# Shaping a nanobody against a PTS EIIA component

The target is the EIIA component of a phosphotransferase system (PTS) from Bacillota.

Target sequence: MFGIKRKKVDVFEVVTPIEGICIPITAVMDEVFAKKMMGDGFAIRPSEDTNQVVAPISGKIVALPESKHAIGIMDETRGVSVLVHIGLDTVGLNGRGFTAHVKLNQEVKAGTLLVTLDRQTMATAGLDMTTIVVFTEGYTGEVPLGSKLHQQLAAGTPVLKQA

Starting nanobody, numbered sequentially along the chain: QVQLVESGGGLVQAGGSLRLSCAASGATGKLVATTWFRQAPGKEREFVAAVSLRSGPTTYLPSVKGRFTISRDNAKNTVYLQMSSLKPEDTAVYYCGGIALFLSDPNLFSLYWGQGTQVTVSS

Backbone model:
């Protein structure tokens, strides 16, 4: 086996958190997100049966509420924070249907599995599972989604790279 | 807890200007955004403007873009709405809103609203 220990890539990378159709944050059916009150971002309308939510950036888990409906991640080197908000009004499930695979203060890489979803629980509750990635700190400007906008993407698909 | 207090409303003639203030107190370090909504009699509450307090983007209702400017004074924990070229259709009660992030809160986010300040634009 080639024991390749690559130097840290000096590139900030953002990936999609769930499999589905990439939409602009302004299309989210919640004014807090759609009016960019939390910051710029993007969203995924998830495929019906997909159940894995992955980290959109590398960093430290800085928020993981008991309801597990949202996860905060901070890239401490760049001072960039993201919030992954899983579905709309999903805080009301009180953690039902969410299984966390990470814990507060854990270091993760982009693409690391964060949460597994029970899609039957969410479907029975009639919830909109649109999953939102917002930059709550340290990144300004629109996310340049380009040709990925309105496309079906696998979880972990790169949507932003910066040096 | 965060508390928001609006001021600066009043009666103004069309074409005039007003500056609204929204002073925040309490756990203001938890605020991530401040917003202005307005409500005219018999109408739904309408988004006017927002500023993200950490990332810095501003967003405006299209009909006020270019006439209204949201700004902030972090030293005073105060957000302003400078309103220019006022029109009678801008008549409303203007509400300041704040979004606070509490990492230990099960909801993560809390919305706070001020009492509202009346803006009346006469023709």
């Amino acid at each position: 086996m080639f024991g390749i220990k690559r130097k840290k890539v000096d590139v900030f990378e953002v990936v999609t958190p769930i499999e589905g159709i990439c939409i602009p944050i302004t299309a989210v059916m919640d004014e807090v997100f759609a009016k960019k009150m939390m910051g710029d971002g993007f969203a995924i309308r998830p495929s019906e049966d997909t159940n894995q939510v992955v980290a959109p950036i590398s960093g430290k888990i800085v928020a993981l509420p008991e309801s597990k409906h949202a996860i905060g991640i901070m890239d401490e080197t760049r001072g960039v924070s993201v919030l992954v908000h899983i579905g709309l009004d999903t805080v009301g499930l009180n953690g039902r249907g969410f299984t966390a695979h990470v814990k507060l203060n854990q270091e993760v890489k982009a693409g690391t599995l964060l949460v597994t979803l029970d899609r039957q629980t969410m479907a029975t509750a009639g919830l909109d599972m649109t999953t939102i990635v917002v930059f709550t700190e340290g990144y300004t400007g629109e996310v340049p989604l380009g040709s990925k906008l309105h496309q079906q993407l696998a979880a972990g698909t790169p949507v932003l790279k910066q040096a | 807890q965060v508390q928001l207090v609006e001021s600066g409303g009043g009666l103004v003639q069309a074409g005039g200007s007003l500056r609204l203030s929204c002073a925040a107190s309490g756990a203001t370090g938890k605020l991530v955004a401040t917003t202005w909504f307005r409500q005219a009699p018999g109408k739904e509450r309408e988004f006017v403007a927002a500023v993200s307090l950490r990332s810095g983007p501003t967003t405006y209702l299209p009909s006020v873009k270019g006439r209204f400017t949201i700004s902030r004074d972090n030293a005073k924990n105060t957000v302003y709405l400078q309103m220019s070229s006022l029109k009678p259709e801008d008549t409303a009660v203007y509400y300041c809103g704040g979004i606070a992030l509490f990492l230990s809160d099960p909801n993560l986010f809390s919305l706070y609203w001020g009492q509202g300040t009346q803006v009346t634009v006469s023709s």

All structures and outcomes here are computed predictions, untested by experiment.

## CDR1 and CDR2

Problem: Does leucine in place of the binder's Ala33 weaken the interaction?

Solution: Yes, predicted binding is far weaker. Ala33, in CDR1, rests against target Met37, whereas the leucine variant has no reliable pose. There may be too little room for a larger side chain, and alanine stays.

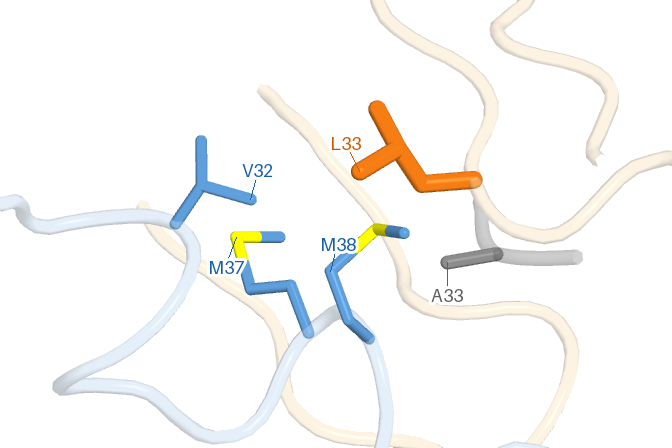
Leucine (new, orange) in place of Ala33 (old, gray), with target Val32, Met37 and Met38 (blue). Throughout, dashed lines are the polar contacts of just the one model drawn; the text goes by what most predictions agree on, which may be fewer bonds.

Problem: Does aspartate in place of the binder's Ser55 do anything to binding?

Solution: Yes, it strengthens predicted binding. This CDR2 serine only grazes the target, while aspartate hydrogen-bonds to the backbone of target Gly138. That plausibly outweighs lost packing between binder Val32 and target Met38. This becomes the working design.

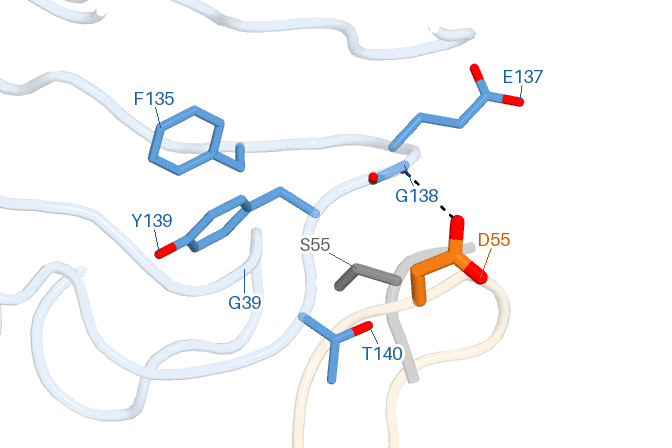
Aspartate in place of Ser55, with target Gly138, Tyr139 and Thr140.

## CDR2 and CDR3

Problem: Do asparagine in place of Pro57 and phenylalanine in place of Leu103 make the binder stickier?

Solution: No, it is predicted to be much less sticky, and both are dropped. Binder position 57 leaves target Lys36, and binder Asp55 loses its hydrogen bond. In CDR3, phenylalanine meets target Ala63 as leucine does. Either substitution could be responsible.

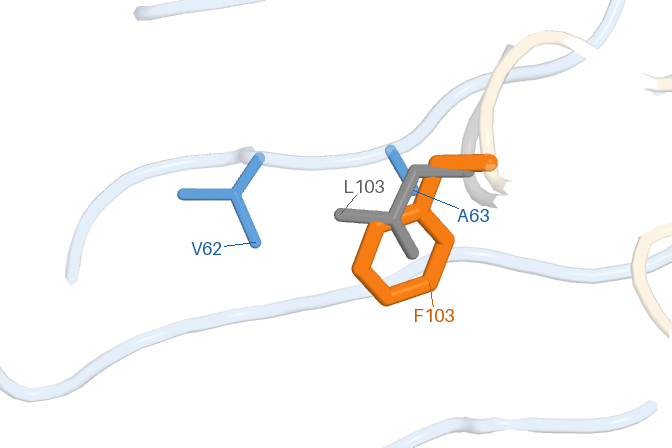
Phenylalanine in place of Leu103, with target Val62 and Ala63.

Problem: What is the verdict on methionine in place of the binder's Leu103: tighter, looser or the same?

Solution: Looser, by prediction, so leucine stays. Both side chains lie against target Ala63, and the contacts do not explain the difference.

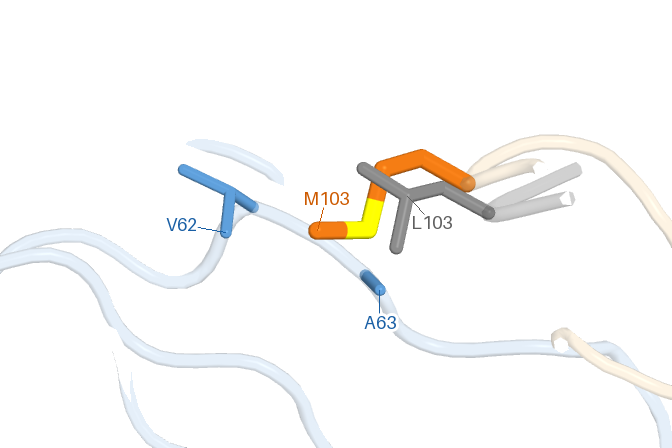
Methionine in place of Leu103, with target Val62 and Ala63.

Problem: Is alanine in place of the binder's Pro57 harmful or helpful to the complex?

Solution: Very harmful, in the model. Proline leans on target Lys36, and with alanine the binder cannot be placed with confidence. Alanine may offer too little packing surface or too little support for the loop. Proline stays.

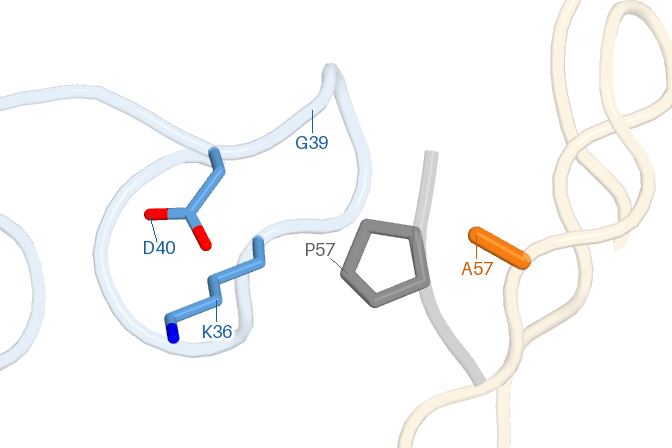
Alanine in place of Pro57, with target Lys36, Gly39 and Asp40.

## The target's methionine patch and its surroundings

Problem: Does leucine in place of the binder's Ile99 weaken the interaction?

Solution: No, the modelled interaction tightens, and leucine joins the working design. Isoleucine at this CDR3 position contacts target Met37, while leucine also reaches target Val32 and Met38. Branching farther from the backbone seems to suit this hydrophobic patch, even though the binder's framework residues Phe37 and Phe47 lose touch with target Met37.

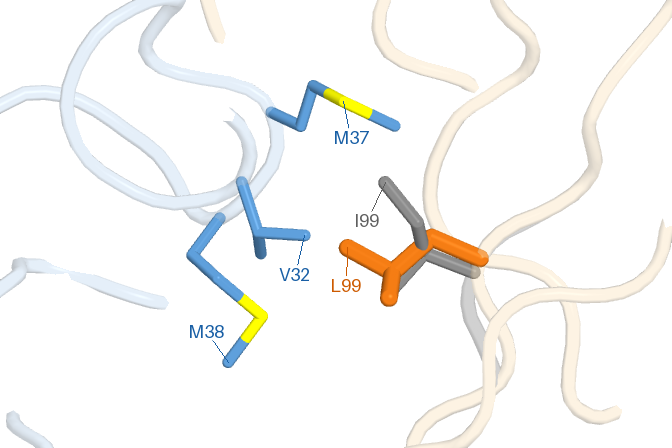
Leucine in place of Ile99, with target Val32, Met37 and Met38.

Problem: Do phenylalanine in place of Leu101 and methionine in place of Leu111, both in CDR3, affect binding at all?

Solution: Yes, predicted binding strengthens, and both are kept. Binder Leu101 only brushes target Met38, whereas the broader phenylalanine ring settles against it and target Thr136. Binder position 111 stays at the fringe. The ring is the likelier contributor, but this step does not separate the two.

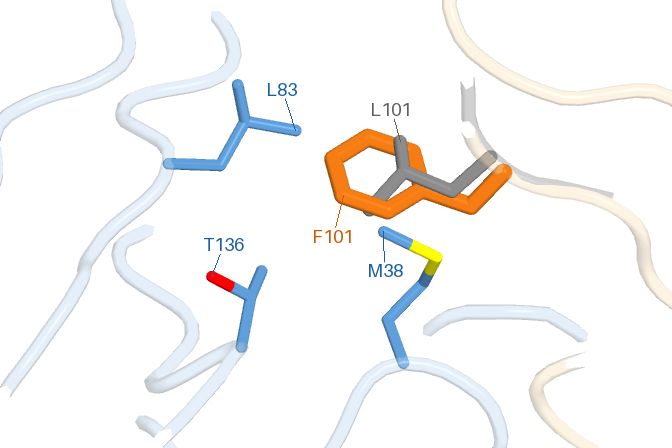
Phenylalanine in place of Leu101, with target Met38, Leu83 and Thr136.

Problem: Does aspartate in place of Gly56, in CDR2, make the binder stickier?

Solution: No, it is predicted to be less sticky, so glycine stays. Glycine skims target Thr140, while aspartate finds no lasting partner, and binder Phe47, Pro57 and Phe101 each lose some packing. The loop may need a bend that glycine makes easily.

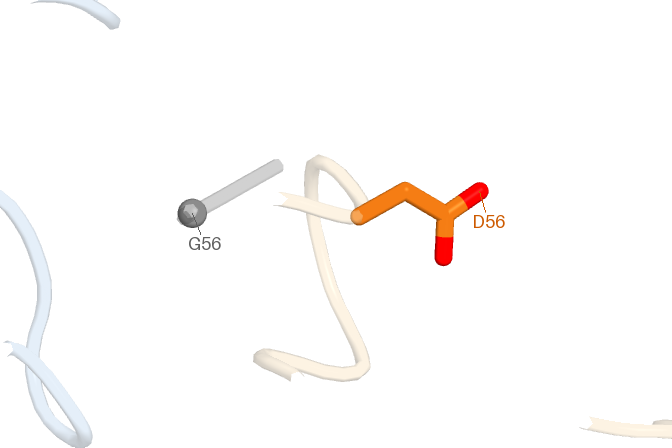
Aspartate in place of Gly56, with the old binder laid onto the new pose and no target residue near enough to draw.

Problem: Is binding tighter, looser or the same with arginine in place of the binder's Phe101?

Solution: Far looser, by prediction. The ring sits against target Met38 and Thr136, while arginine yields no trustworthy pose. Burying a charge beside methionine is probably costly, and phenylalanine is retained.

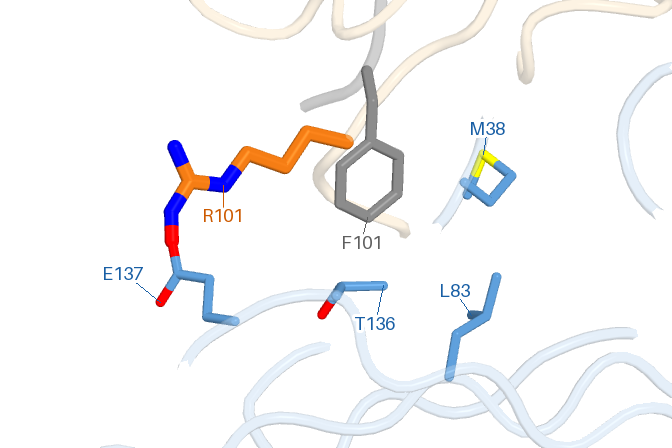
Arginine in place of Phe101, with target Met38, Leu83, Thr136 and Glu137.

## Along the target's loops

Problem: Are arginine in place of Ser52 and arginine in place of Ser110, both on the binder, harmful or helpful?

Solution: Neither; the pair is computed to be roughly neutral and is not kept. Neither serine holds a steady target contact, nor does Arg110. Arg52, in CDR2, gains a salt bridge to target Asp40 and a hydrogen bond to the backbone of target Lys36, but binder Pro57 loses its contact with that lysine. Gains and losses may cancel.

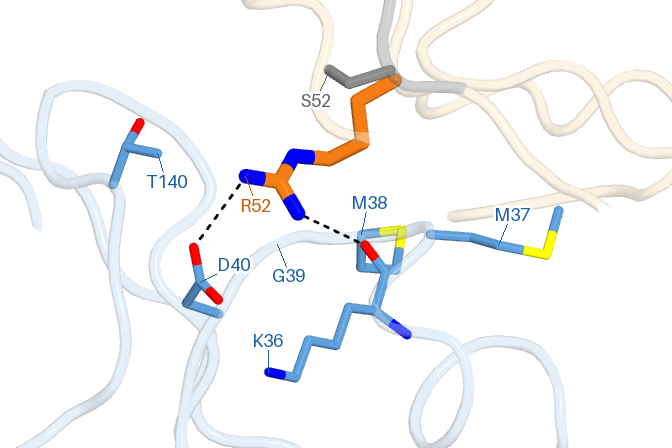
Arginine in place of Ser52, with target Lys36, Met37, Gly39 and Asp40.

Problem: Does phenylalanine in place of the binder's Ala33 weaken the interaction?

Solution: Yes, predicted binding falls sharply, so alanine remains. Its methyl group fits against target Met37, while the phenylalanine variant has no dependable pose. As with leucine, crowding is a likely cause.

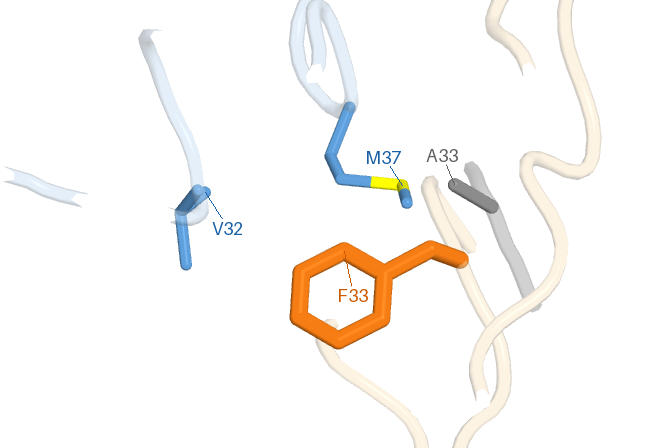
Phenylalanine in place of Ala33, with target Val32 and Met37.

Problem: Do threonine in place of Arg54 and glycine in place of Pro57, both in CDR2, do anything to binding?

Solution: Yes, they weaken it in the model, and neither is kept. Arginine's light touch on target Thr136 and proline's packing against target Lys36 both vanish without replacement. Either loss could matter.

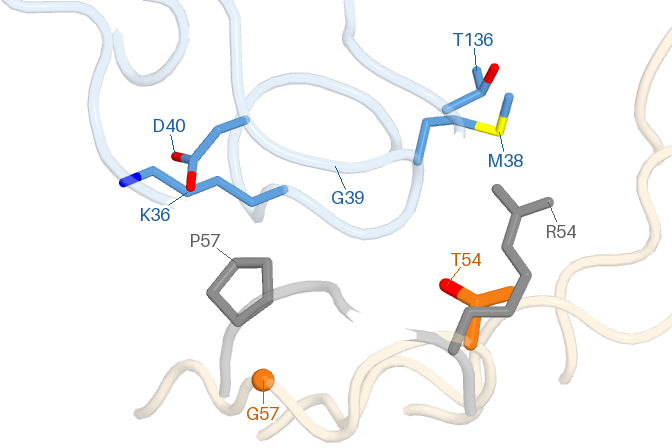
Threonine in place of Arg54 and glycine in place of Pro57, with target Lys36, Asp40 and Thr136.

Problem: Do asparagine in place of Asp55 and tyrosine in place of Pro106 make the binder stickier?

Solution: No, it is expected to be less sticky, and both are dropped. Asparagine keeps aspartate's contact with target Thr140 and adds a hydrogen bond to the backbone of target Phe135. In CDR3, tyrosine reaches target Asn94, whereas proline only grazes the surface. However, binder Asp105 comes close to target Glu66, a like charge, and binder Phe47, Phe101 and Leu108 lose packing. Those costs may outweigh the gains.

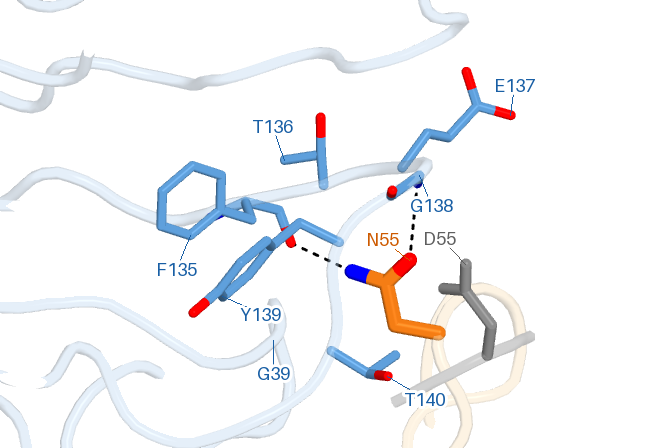
Asparagine in place of Asp55, with target Phe135, Gly138 and Thr140.

Problem: What is the verdict on proline in place of the binder's Ala33: tighter, looser or the same?

Solution: Much looser, by prediction. Alanine's fit against target Met37 gives way to an uncertain pose. Proline's ring may crowd the site or distort the backbone, and alanine stays.

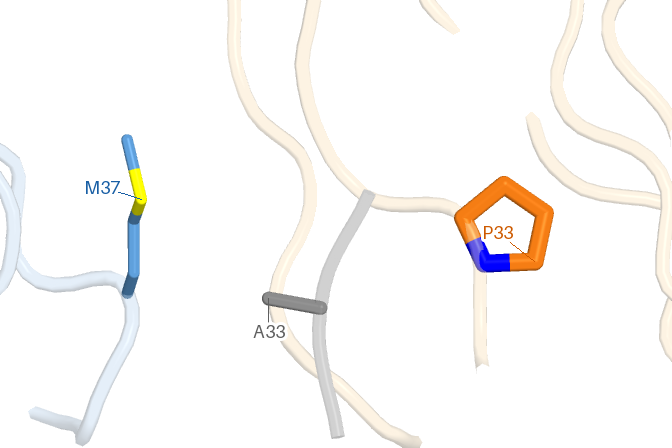
Proline in place of Ala33, laid onto the earlier design's pose, with target Met37.

Problem: Are arginine in place of Ser52 and phenylalanine in place of Pro57, both in CDR2, harmful or helpful?

Solution: Helpful, in the model, and both enter the working design. Unlike the unengaged serine, arginine pairs with target Asp40, lies against target Gly39 and hydrogen-bonds to the backbone of target Lys36. Phenylalanine preserves proline's packing on that lysine, which is lost in the earlier Arg52 step. The benefit may come from having both interactions at once, though neither substitution is tested alone.

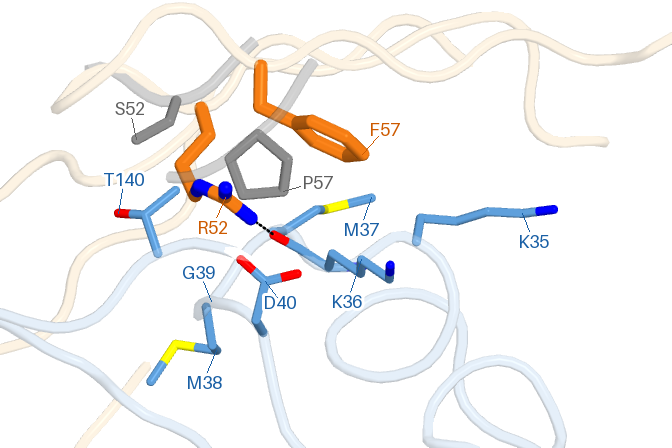
Arginine in place of Ser52 and phenylalanine in place of Pro57, with target Lys36, Gly39 and Asp40.

Problem: Do proline in place of Arg52 and histidine in place of Phe109, both on the binder, weaken the interaction?

Solution: Yes, predicted binding is far weaker, and both are rejected. Proline loses arginine's salt bridge and hydrogen bond. In CDR3, phenylalanine covers target Val32, Phe33, Met38 and His85, but the more polar histidine keeps only the valine. The pose also shifts, and the damage cannot be assigned to one substitution.

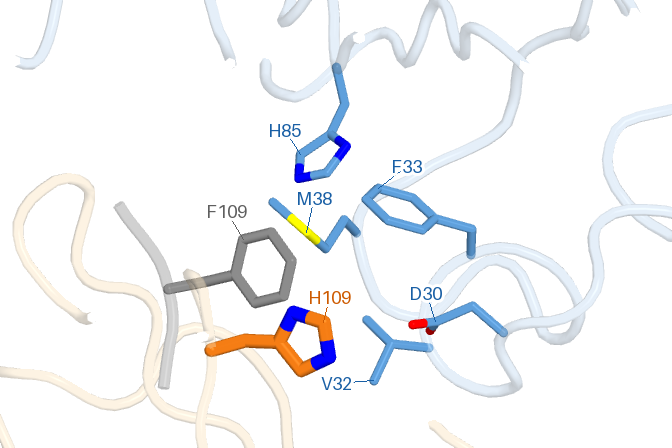
Histidine in place of Phe109, with target Val32, Phe33, Met38 and His85.

## The whole interface

The best design carries Arg52, Asp55, Phe57, Leu99, Phe101 and Met111. It is predicted to bind far better than the starting nanobody, with a confidently modelled interface.

Final sequence: QVQLVESGGGLVQAGGSLRLSCAASGATGKLVATTWFRQAPGKEREFVAAVRLRDGFTTYLPSVKGRFTISRDNAKNTVYLQMSSLKPEDTAVYYCGGLAFFLSDPNLFSMYWGQGTQVTVSS

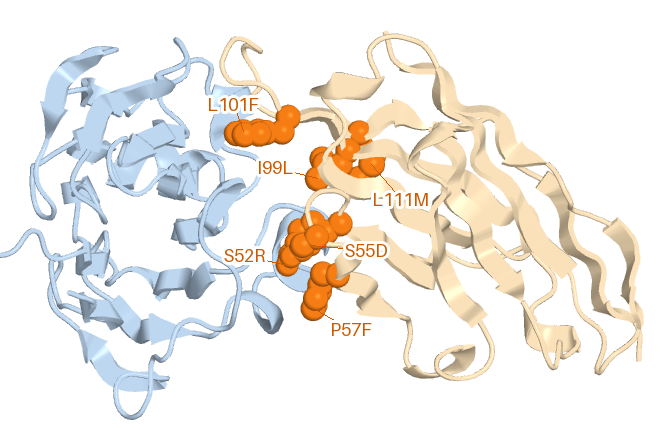
The final complex, with the target pale blue, the binder pale orange and side chains that differ from the start as orange spheres.

The predictions favor a hydrophobic cover over target Val32, Met37 and Met38. The binder supplies it with leucine at 99, aromatic rings at 101 and 109, and a small alanine at 33, supported by Thr35, Phe47 and Ala50. Binder Leu103 extends the packing to target Val62 and Ala63, and binder Leu108 to target Pro65 and Leu83.

In CDR2, they favor arginine at 52 facing target Asp40, together with phenylalanine at 57 against target Lys36, plus aspartate at 55 and glycine at 56. Binder Arg54 and Thr59 add hydrogen bonds to the target's backbone.

On the binder, the predictions argue against bulk or proline at 33, aspartate at 56, alanine at 57, arginine at 101 and methionine at 103. They also caution against new polar contacts that come at the expense of existing packing.